# Side-chain replacements in a nanobody against a CRM domain

A tyrosine in a loop is the only aromatic residue at this site on a CRM domain-containing protein from Bacillota. The rest of the site is largely helical, mixing aspartates and glutamates with aliphatic side chains.

Target sequence: MLNSKQRTILKAKASVLDPVFQIGKNGITDTVLEEIDNALRARELIKVKVLKNCDYTARDIIGAVAEEVGAEPVQAIGNMIVLYRVSDKTGIKHVL

Starting nanobody (VHH): EVQLVESGGGVVQPGGSLRLSCAASGFTISPNYMYWYRQAAGIERELIASISKRGNTDYVDSVKGRFTISRDNSENTMYLQMNSLRAEDTGLYYCAAFKRRGFSYPFYWGQGTLVTVSS

Here is the predicted structure of the unmutated complex.
Amino acid sequence: MLNSKQRTILKAKASVLDPVFQIGKNGITDTVLEEIDNALRARELIKVKVLKNCDYTARDIIGAVAEEVGAEPVQAIGNMIVLYRVSDKTGIKHVL
Amino acid sequence: EVQLVESGGGVVQPGGSLRLSCAASGFTISPNYMYWYRQAAGIERELIASISKRGNTDYVDSVKGRFTISRDNSENTMYLQMNSLRAEDTGLYYCAAFKRRGFSYPFYWGQGTLVTVSS
Repeated sequence: MLNSKQRTILKAKASVLDPVFQIGKNGITDTVLEEIDNALRARELIKVKVLKNCDYTARDIIGAVAEEVGAEPVQAIGNMIVLYRVSDKTGIKHVL
Repeated sequence: EVQLVESGGGVVQPGGSLRLSCAASGFTISPNYMYWYRQAAGIERELIASISKRGNTDYVDSVKGRFTISRDNSENTMYLQMNSLRAEDTGLYYCAAFKRRGFSYPFYWGQGTLVTVSS
């Protein structure tokens, strides 16, 4: 679980990130979750855009998606979700 | 067949209480992410409460402290306890589940139960 100081740090770092990909009309699929998992392993902190043609919103899904991939939900703001997960990738420079 | 059936809606005076139930069949509510939504006439459906697979709860600010989401795994039923009801809580209340189906994760929706808060 993230404390409030950690959340503040992650939100600040996330504010300058571009989304790594988008979730569209097909919604959440095994492929999308796998891409999120891979992105978290590579970067630890990611932003994902939920397009307007998606049947659910960033707020609807951030908690469920985070839980499916073992990530911390950092924030849902506008149509973006921000997720964080510590990576065990060799040589990674940890975000926190 | 996955089904969600809401019950417990009705007419209540402001300040009153209701307990909504969402009975699930065709799947086990634990360990699934579950939701309560409401929809007032002419307004988009609003997420008001959720309960995670692990039992963590979250609420929209307008219902915090008044509404409590819970579930009873032995009865395969989710609940919404609504206290201190206000006229603006009037609407159709839906439960929903986020659950894998094949390779996708659709939302499953109930048909709704009507809550009317009026003098």

All structures and binding effects described here are calculated, and none is measured. Residues are numbered sequentially along each chain, without an antibody numbering scheme.

In the starting model, the binder's CDR1 and CDR2 face the helical stretch from target D60 to E68, while CDR3 runs alongside target I28 to D30. Each variant is built on the running best and compared with it.

## F103->T

F103->T, in CDR3, is predicted to strengthen binding. Both residues make the same main-chain hydrogen bond with the backbone of target D30, so the contacts do not explain the gain. A small polar side chain may suit this acidic neighborhood better than a hydrophobic ring. T103 is carried forward.

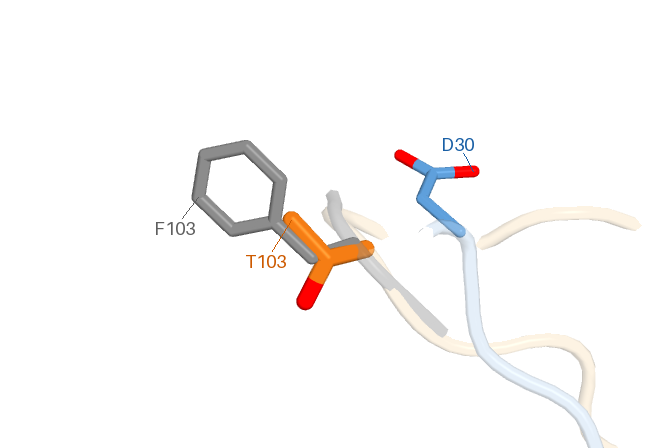
F103->T beside target D30, with the old side chain in gray, the new one in orange and the target in blue. Throughout, dashed lines are the polar contacts of just the one model drawn; the discussion ignores those that don't recur across predictions.

## S52->D/G102->A

With S52->D in CDR2 and G102->A in CDR3, predicted affinity decreases sharply. Binder S52 hydrogen-bonds to target E67 and G102 grazes target D30, but the variant cannot be placed reliably. Repulsion between the new aspartate and E67 is plausible, although losing glycine's flexibility could also contribute.

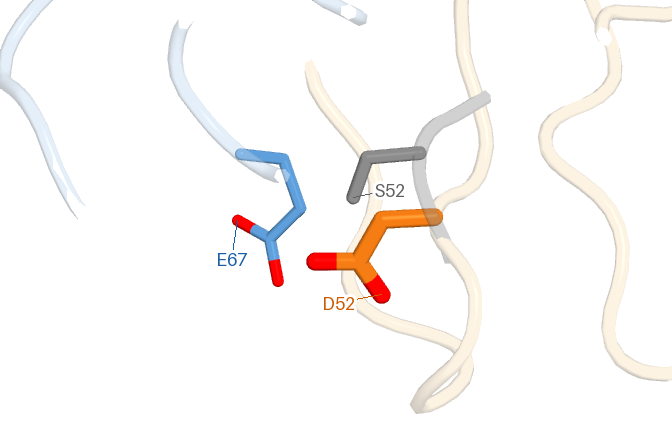
S52->D near target E67.

## Y35->V

The CDR1 variant Y35->V is predicted to bind worse. Tyrosine hydrogen-bonds to the backbone of target D60, whereas valine, short and without a hydroxyl, finds no lasting contact. Binder Y33 and R54 also stop resting against target E67, suggesting a looser fit along the helix.

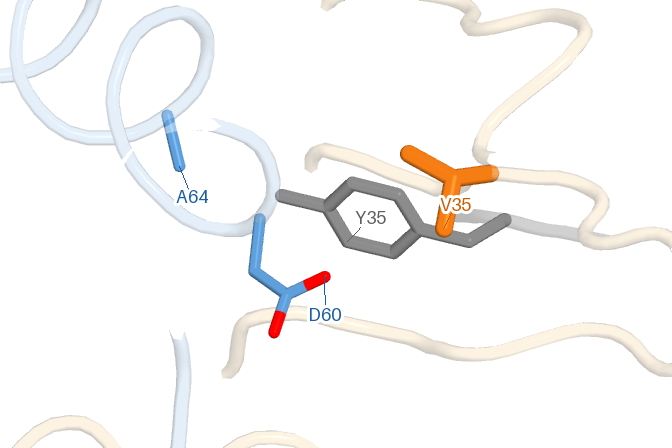
Y35->V with target D60 and A64.

## Y35->R/T103->R

Combining Y35->R with T103->R is predicted to destabilize the complex greatly. The original residues bond to the target backbone at D60 and D30, respectively, and the variant has no dependable binding geometry. Adding positive charge near an acidic surface is apparently not enough, though the two effects cannot be separated.

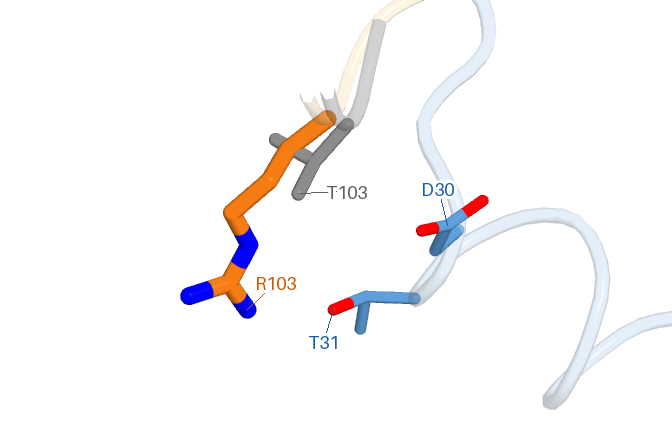
T103->R with target D30 and T31.

## S52->E/Y105->N

The predicted effect of S52->E/Y105->N is strongly negative. In CDR3, Y105 lies against target I28, T29 and L33 and hydrogen-bonds to D30, a span asparagine is probably too small to cover. Glutamate at binder position 52 may also repel target E67. The variant's placement is uncertain, so both explanations remain inferences.

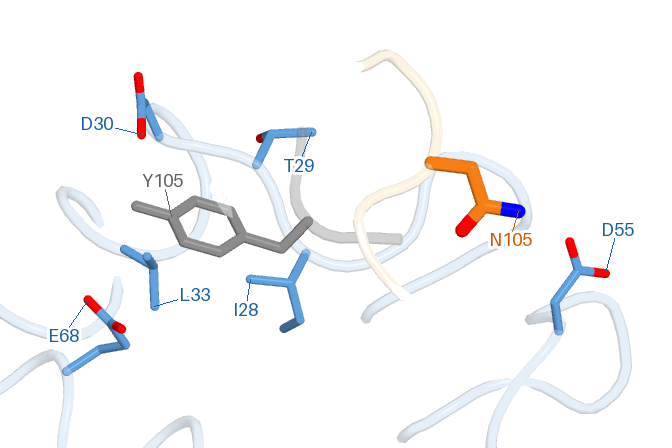
Y105->N, superimposed on the earlier pose, among target I28, T29, D30, L33, D55 and E68.

## P31->D

Predicted affinity increases with P31->D in CDR1. Neither residue keeps a steady hold on the target, and the binder loses both the S52 hydrogen bond and the R54 packing with target E67. The contacts therefore leave this gain unexplained. D31 joins T103 in the running best.

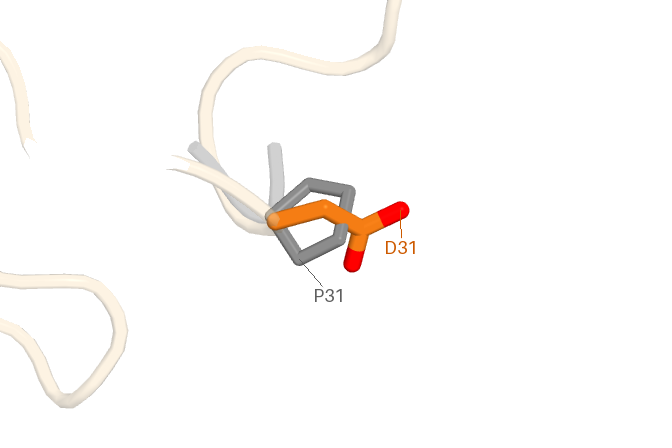
P31->D, with no target residue near enough to draw.

## T103->S

T103->S leaves predicted affinity essentially unchanged. The backbone pairing with target D30 persists, suggesting that threonine's extra methyl group contributes little. The running best keeps T103.

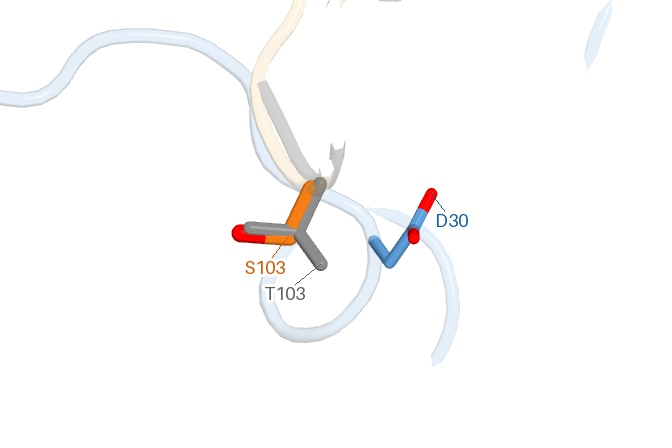
T103->S beside target D30.

## Y33->K/K53->R

A variant with Y33->K in CDR1 and K53->R in CDR2 is predicted to bind far worse. Binder Y33 covers target G63 and A64, while K53 contacts target E67 and forms a salt bridge with E68. No reliable arrangement emerges for the variant. Arginine preserves the charge, making the lost ring the likelier cause, but this pair cannot establish that.

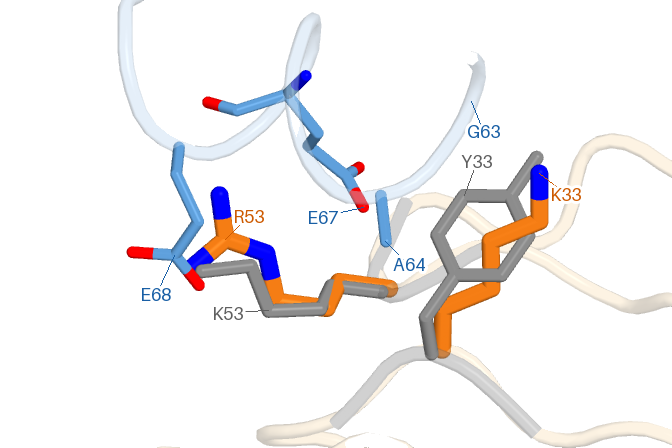
Y33->K/K53->R, superimposed on the earlier pose, with target G63, A64, E67 and E68.

## Y105->V

Y105->V is predicted to weaken binding severely. Valine retains the backbone pairing and packing with target I28, but loses contact with T29 and L33, along with the hydrogen bonds to target D30 and Y56. The position seems to need tyrosine's reach as well as a well-placed backbone.

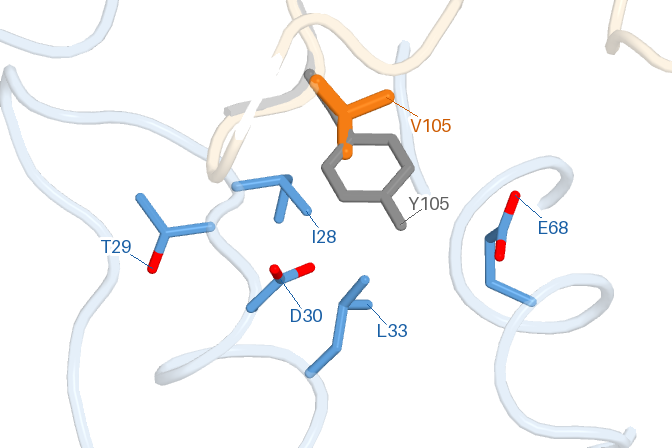
Y105->V among target I28, T29, D30, L33 and E68.

## Y105->A

With Y105->A, predicted affinity decreases steeply. Alanine maintains none of the tyrosine's contacts, even with target I28. Binder T103 loses its bond to target D30, and binder R100 gains a salt bridge with target E68. The binder probably shifts once the ring is gone, so a new salt bridge need not signal a better fit.

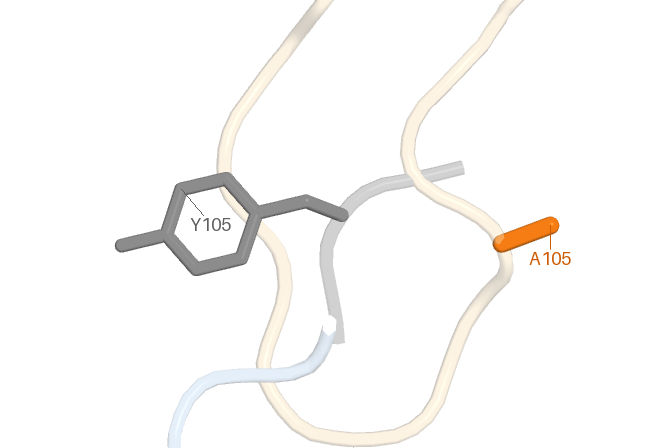
Y105->A, with the old binder superimposed on the new pose and no target residue near enough to draw.

## R54->K

The predicted effect of R54->K in CDR2 is about neutral. Either residue bonds to target E67 through its own backbone, which may explain the tolerance. The hydrogen bond from binder S52 to E67 returns without evident benefit, and R54 stays.

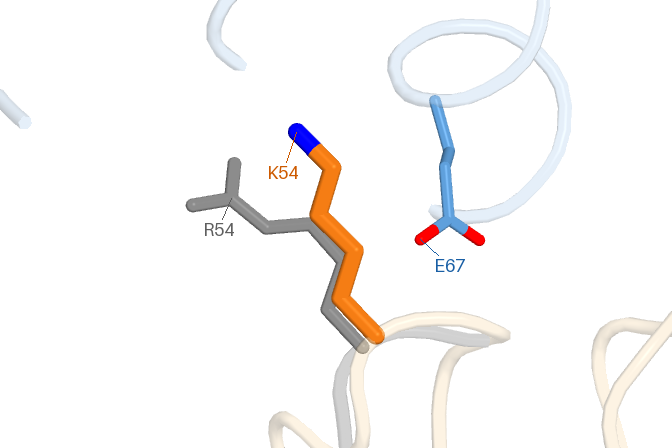
R54->K beside target E67.

## K53->Y

K53->Y is predicted to destabilize the complex. Tyrosine still leans on target E67, but the backbone hydrogen bond to it and the salt bridge with target E68 disappear. Binder Y33 trades target G63 for new bonds to A64 and E68, while binder Y35 and R54 lose their hydrogen bonds. Lysine's charge may help align both loops on the helix.

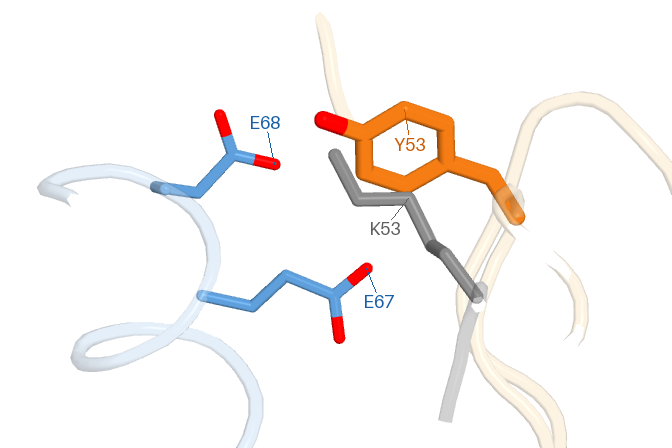
K53->Y with target E67 and E68.

## Y33->V

The Y33->V variant is predicted to bind much worse. Tyrosine lies over target G63 and A64, and with valine the binder has no trustworthy placement. These small target residues presumably leave a flat patch that a ring can cover and a short, branched side chain cannot.

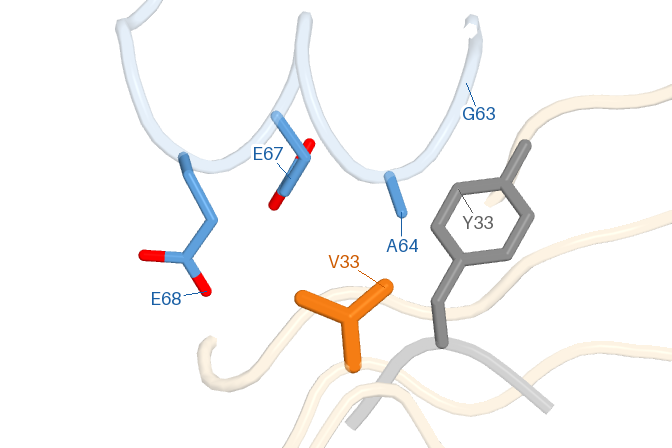
Y33->V with target G63, A64, E67 and E68.

## G102->P

G102->P has a large negative predicted effect. Proline, like glycine, only brushes target D30, but neighboring binder T103 loses its backbone bond there, and Y105 now touches target E68. Proline's restricted backbone probably reshapes CDR3, so even a position with little contact can matter.

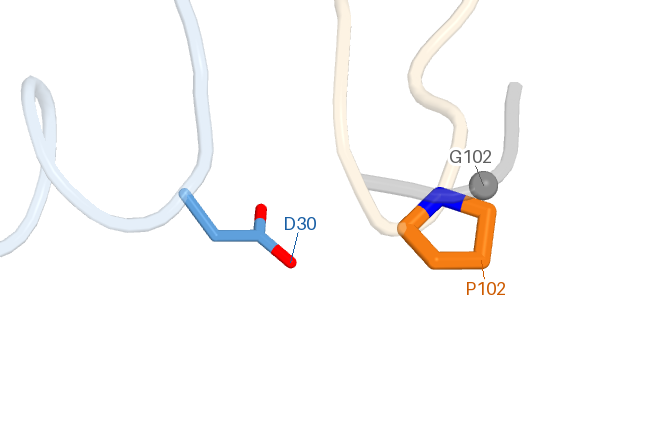
G102->P beside target D30.

## S104->R/F107->I

Together, the CDR3 replacements S104->R/F107->I are predicted to stabilize the complex. Serine only skims target I28 and T29, whereas the longer arginine lies against target N26 and hydrogen-bonds to it. Isoleucine keeps phenylalanine's contact with target Y56 but gives up D60.

Elsewhere, binder Y35 settles against target D60, Y105 settles against target D30, and S52 regains its bond to target E67. Arginine's reach, room freed by isoleucine, or both could be responsible. Both replacements enter the running best.

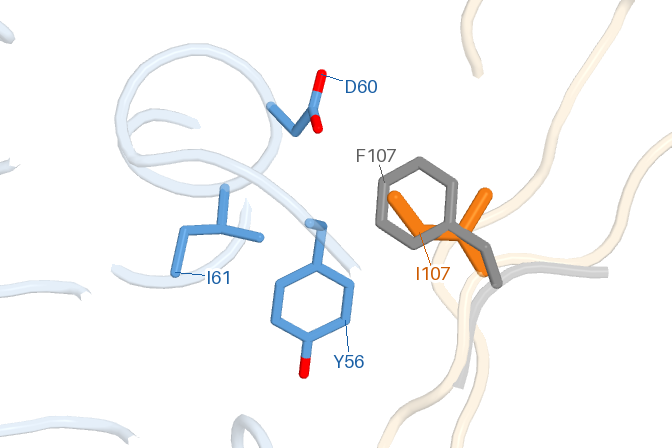
F107->I with target Y56, D60 and I61.

## Y35->I/I107->M

Predicted affinity decreases with Y35->I/I107->M. Binder I35 scarcely reaches target D60, losing tyrosine's hydrogen bond and packing, while M107 touches both target Y56 and D60. The loss resembles that of Y35->V, although methionine may contribute too.

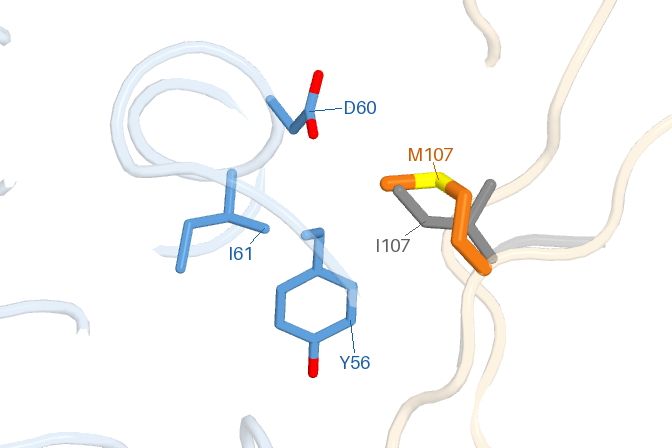
I107->M with target Y56, D60 and I61.

## Y33->W/T103->G

Y33->W/T103->G is predicted to weaken binding greatly. Tryptophan still covers target G63 and A64 and adds packing and a hydrogen bond with E67, while glycine keeps the backbone bond to target D30. Binder F98 gains contact with target Y56, but Y35 and Y105 lose their packing against target D60 and D30, respectively. These contacts hardly explain so large a loss. The bulkier ring may displace its neighbors, or glycine may loosen CDR3.

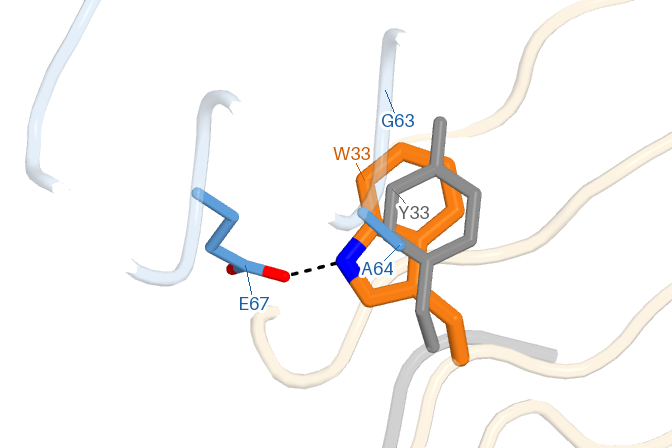
Y33->W with target G63, A64 and E67.

## R100->H

With R100->H in CDR3, the nanobody is predicted to bind worse. The salt bridge to target D30 becomes a hydrogen bond, as expected for a shorter, mostly neutral side chain. Binder Y105 also loses its contacts with target T29 and D30 and touches E68 instead, suggesting that arginine helps seat the loop.

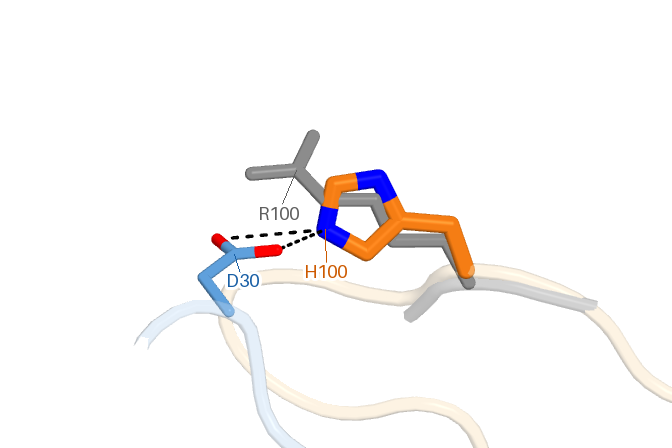
R100->H beside target D30.

## The final design

The best design overall carries P31->D/F103->T/S104->R/F107->I. It is predicted to bind far better than the start, and its interface is modelled with confidence.

Final sequence: EVQLVESGGGVVQPGGSLRLSCAASGFTISDNYMYWYRQAAGIERELIASISKRGNTDYVDSVKGRFTISRDNSENTMYLQMNSLRAEDTGLYYCAAFKRRGTRYPIYWGQGTLVTVSS

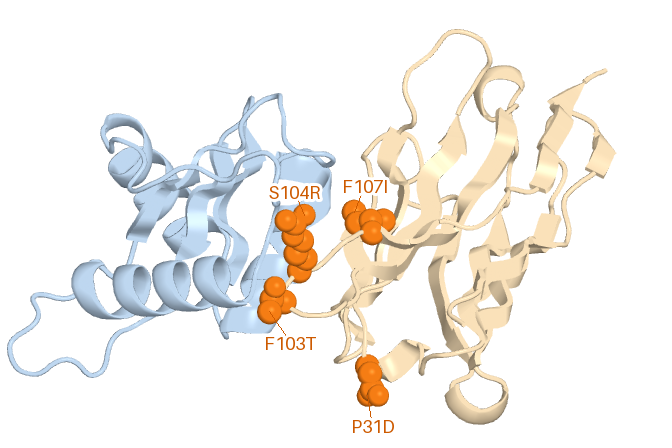
The whole final complex, with the target in pale blue, the binder in pale orange and side chains that differ from the start as orange spheres.

## What this target wants from a binder

Along the target's D60 to E68 stretch, the predictions favor tyrosine at binder position 33, over target G63 and A64, and at 35, within bonding reach of D60. They also favor lysine at 53, paired with target E68, while 54 accepts arginine or lysine. Binder Y37, L47 and F98 contact the target too, but no variant tests them.

In CDR3, the predictions favor Y105 spread across target I28, T29, D30 and L33, with R100 countering the charge of D30. The preferred loop has glycine at 102 and a small hydroxyl-bearing residue at 103. R104 and I107 are favored as a pair, meeting target N26 and Y56. In CDR1, D31 is favored for reasons the contacts do not reveal.

The predictions argue against shrinking the tyrosines at 33, 35 and 105, removing the positive charge at 53 or 100, and putting proline at 102. Acidic residues at binder position 52 also look unfavorable beside target E67, although that evidence comes only from paired replacements.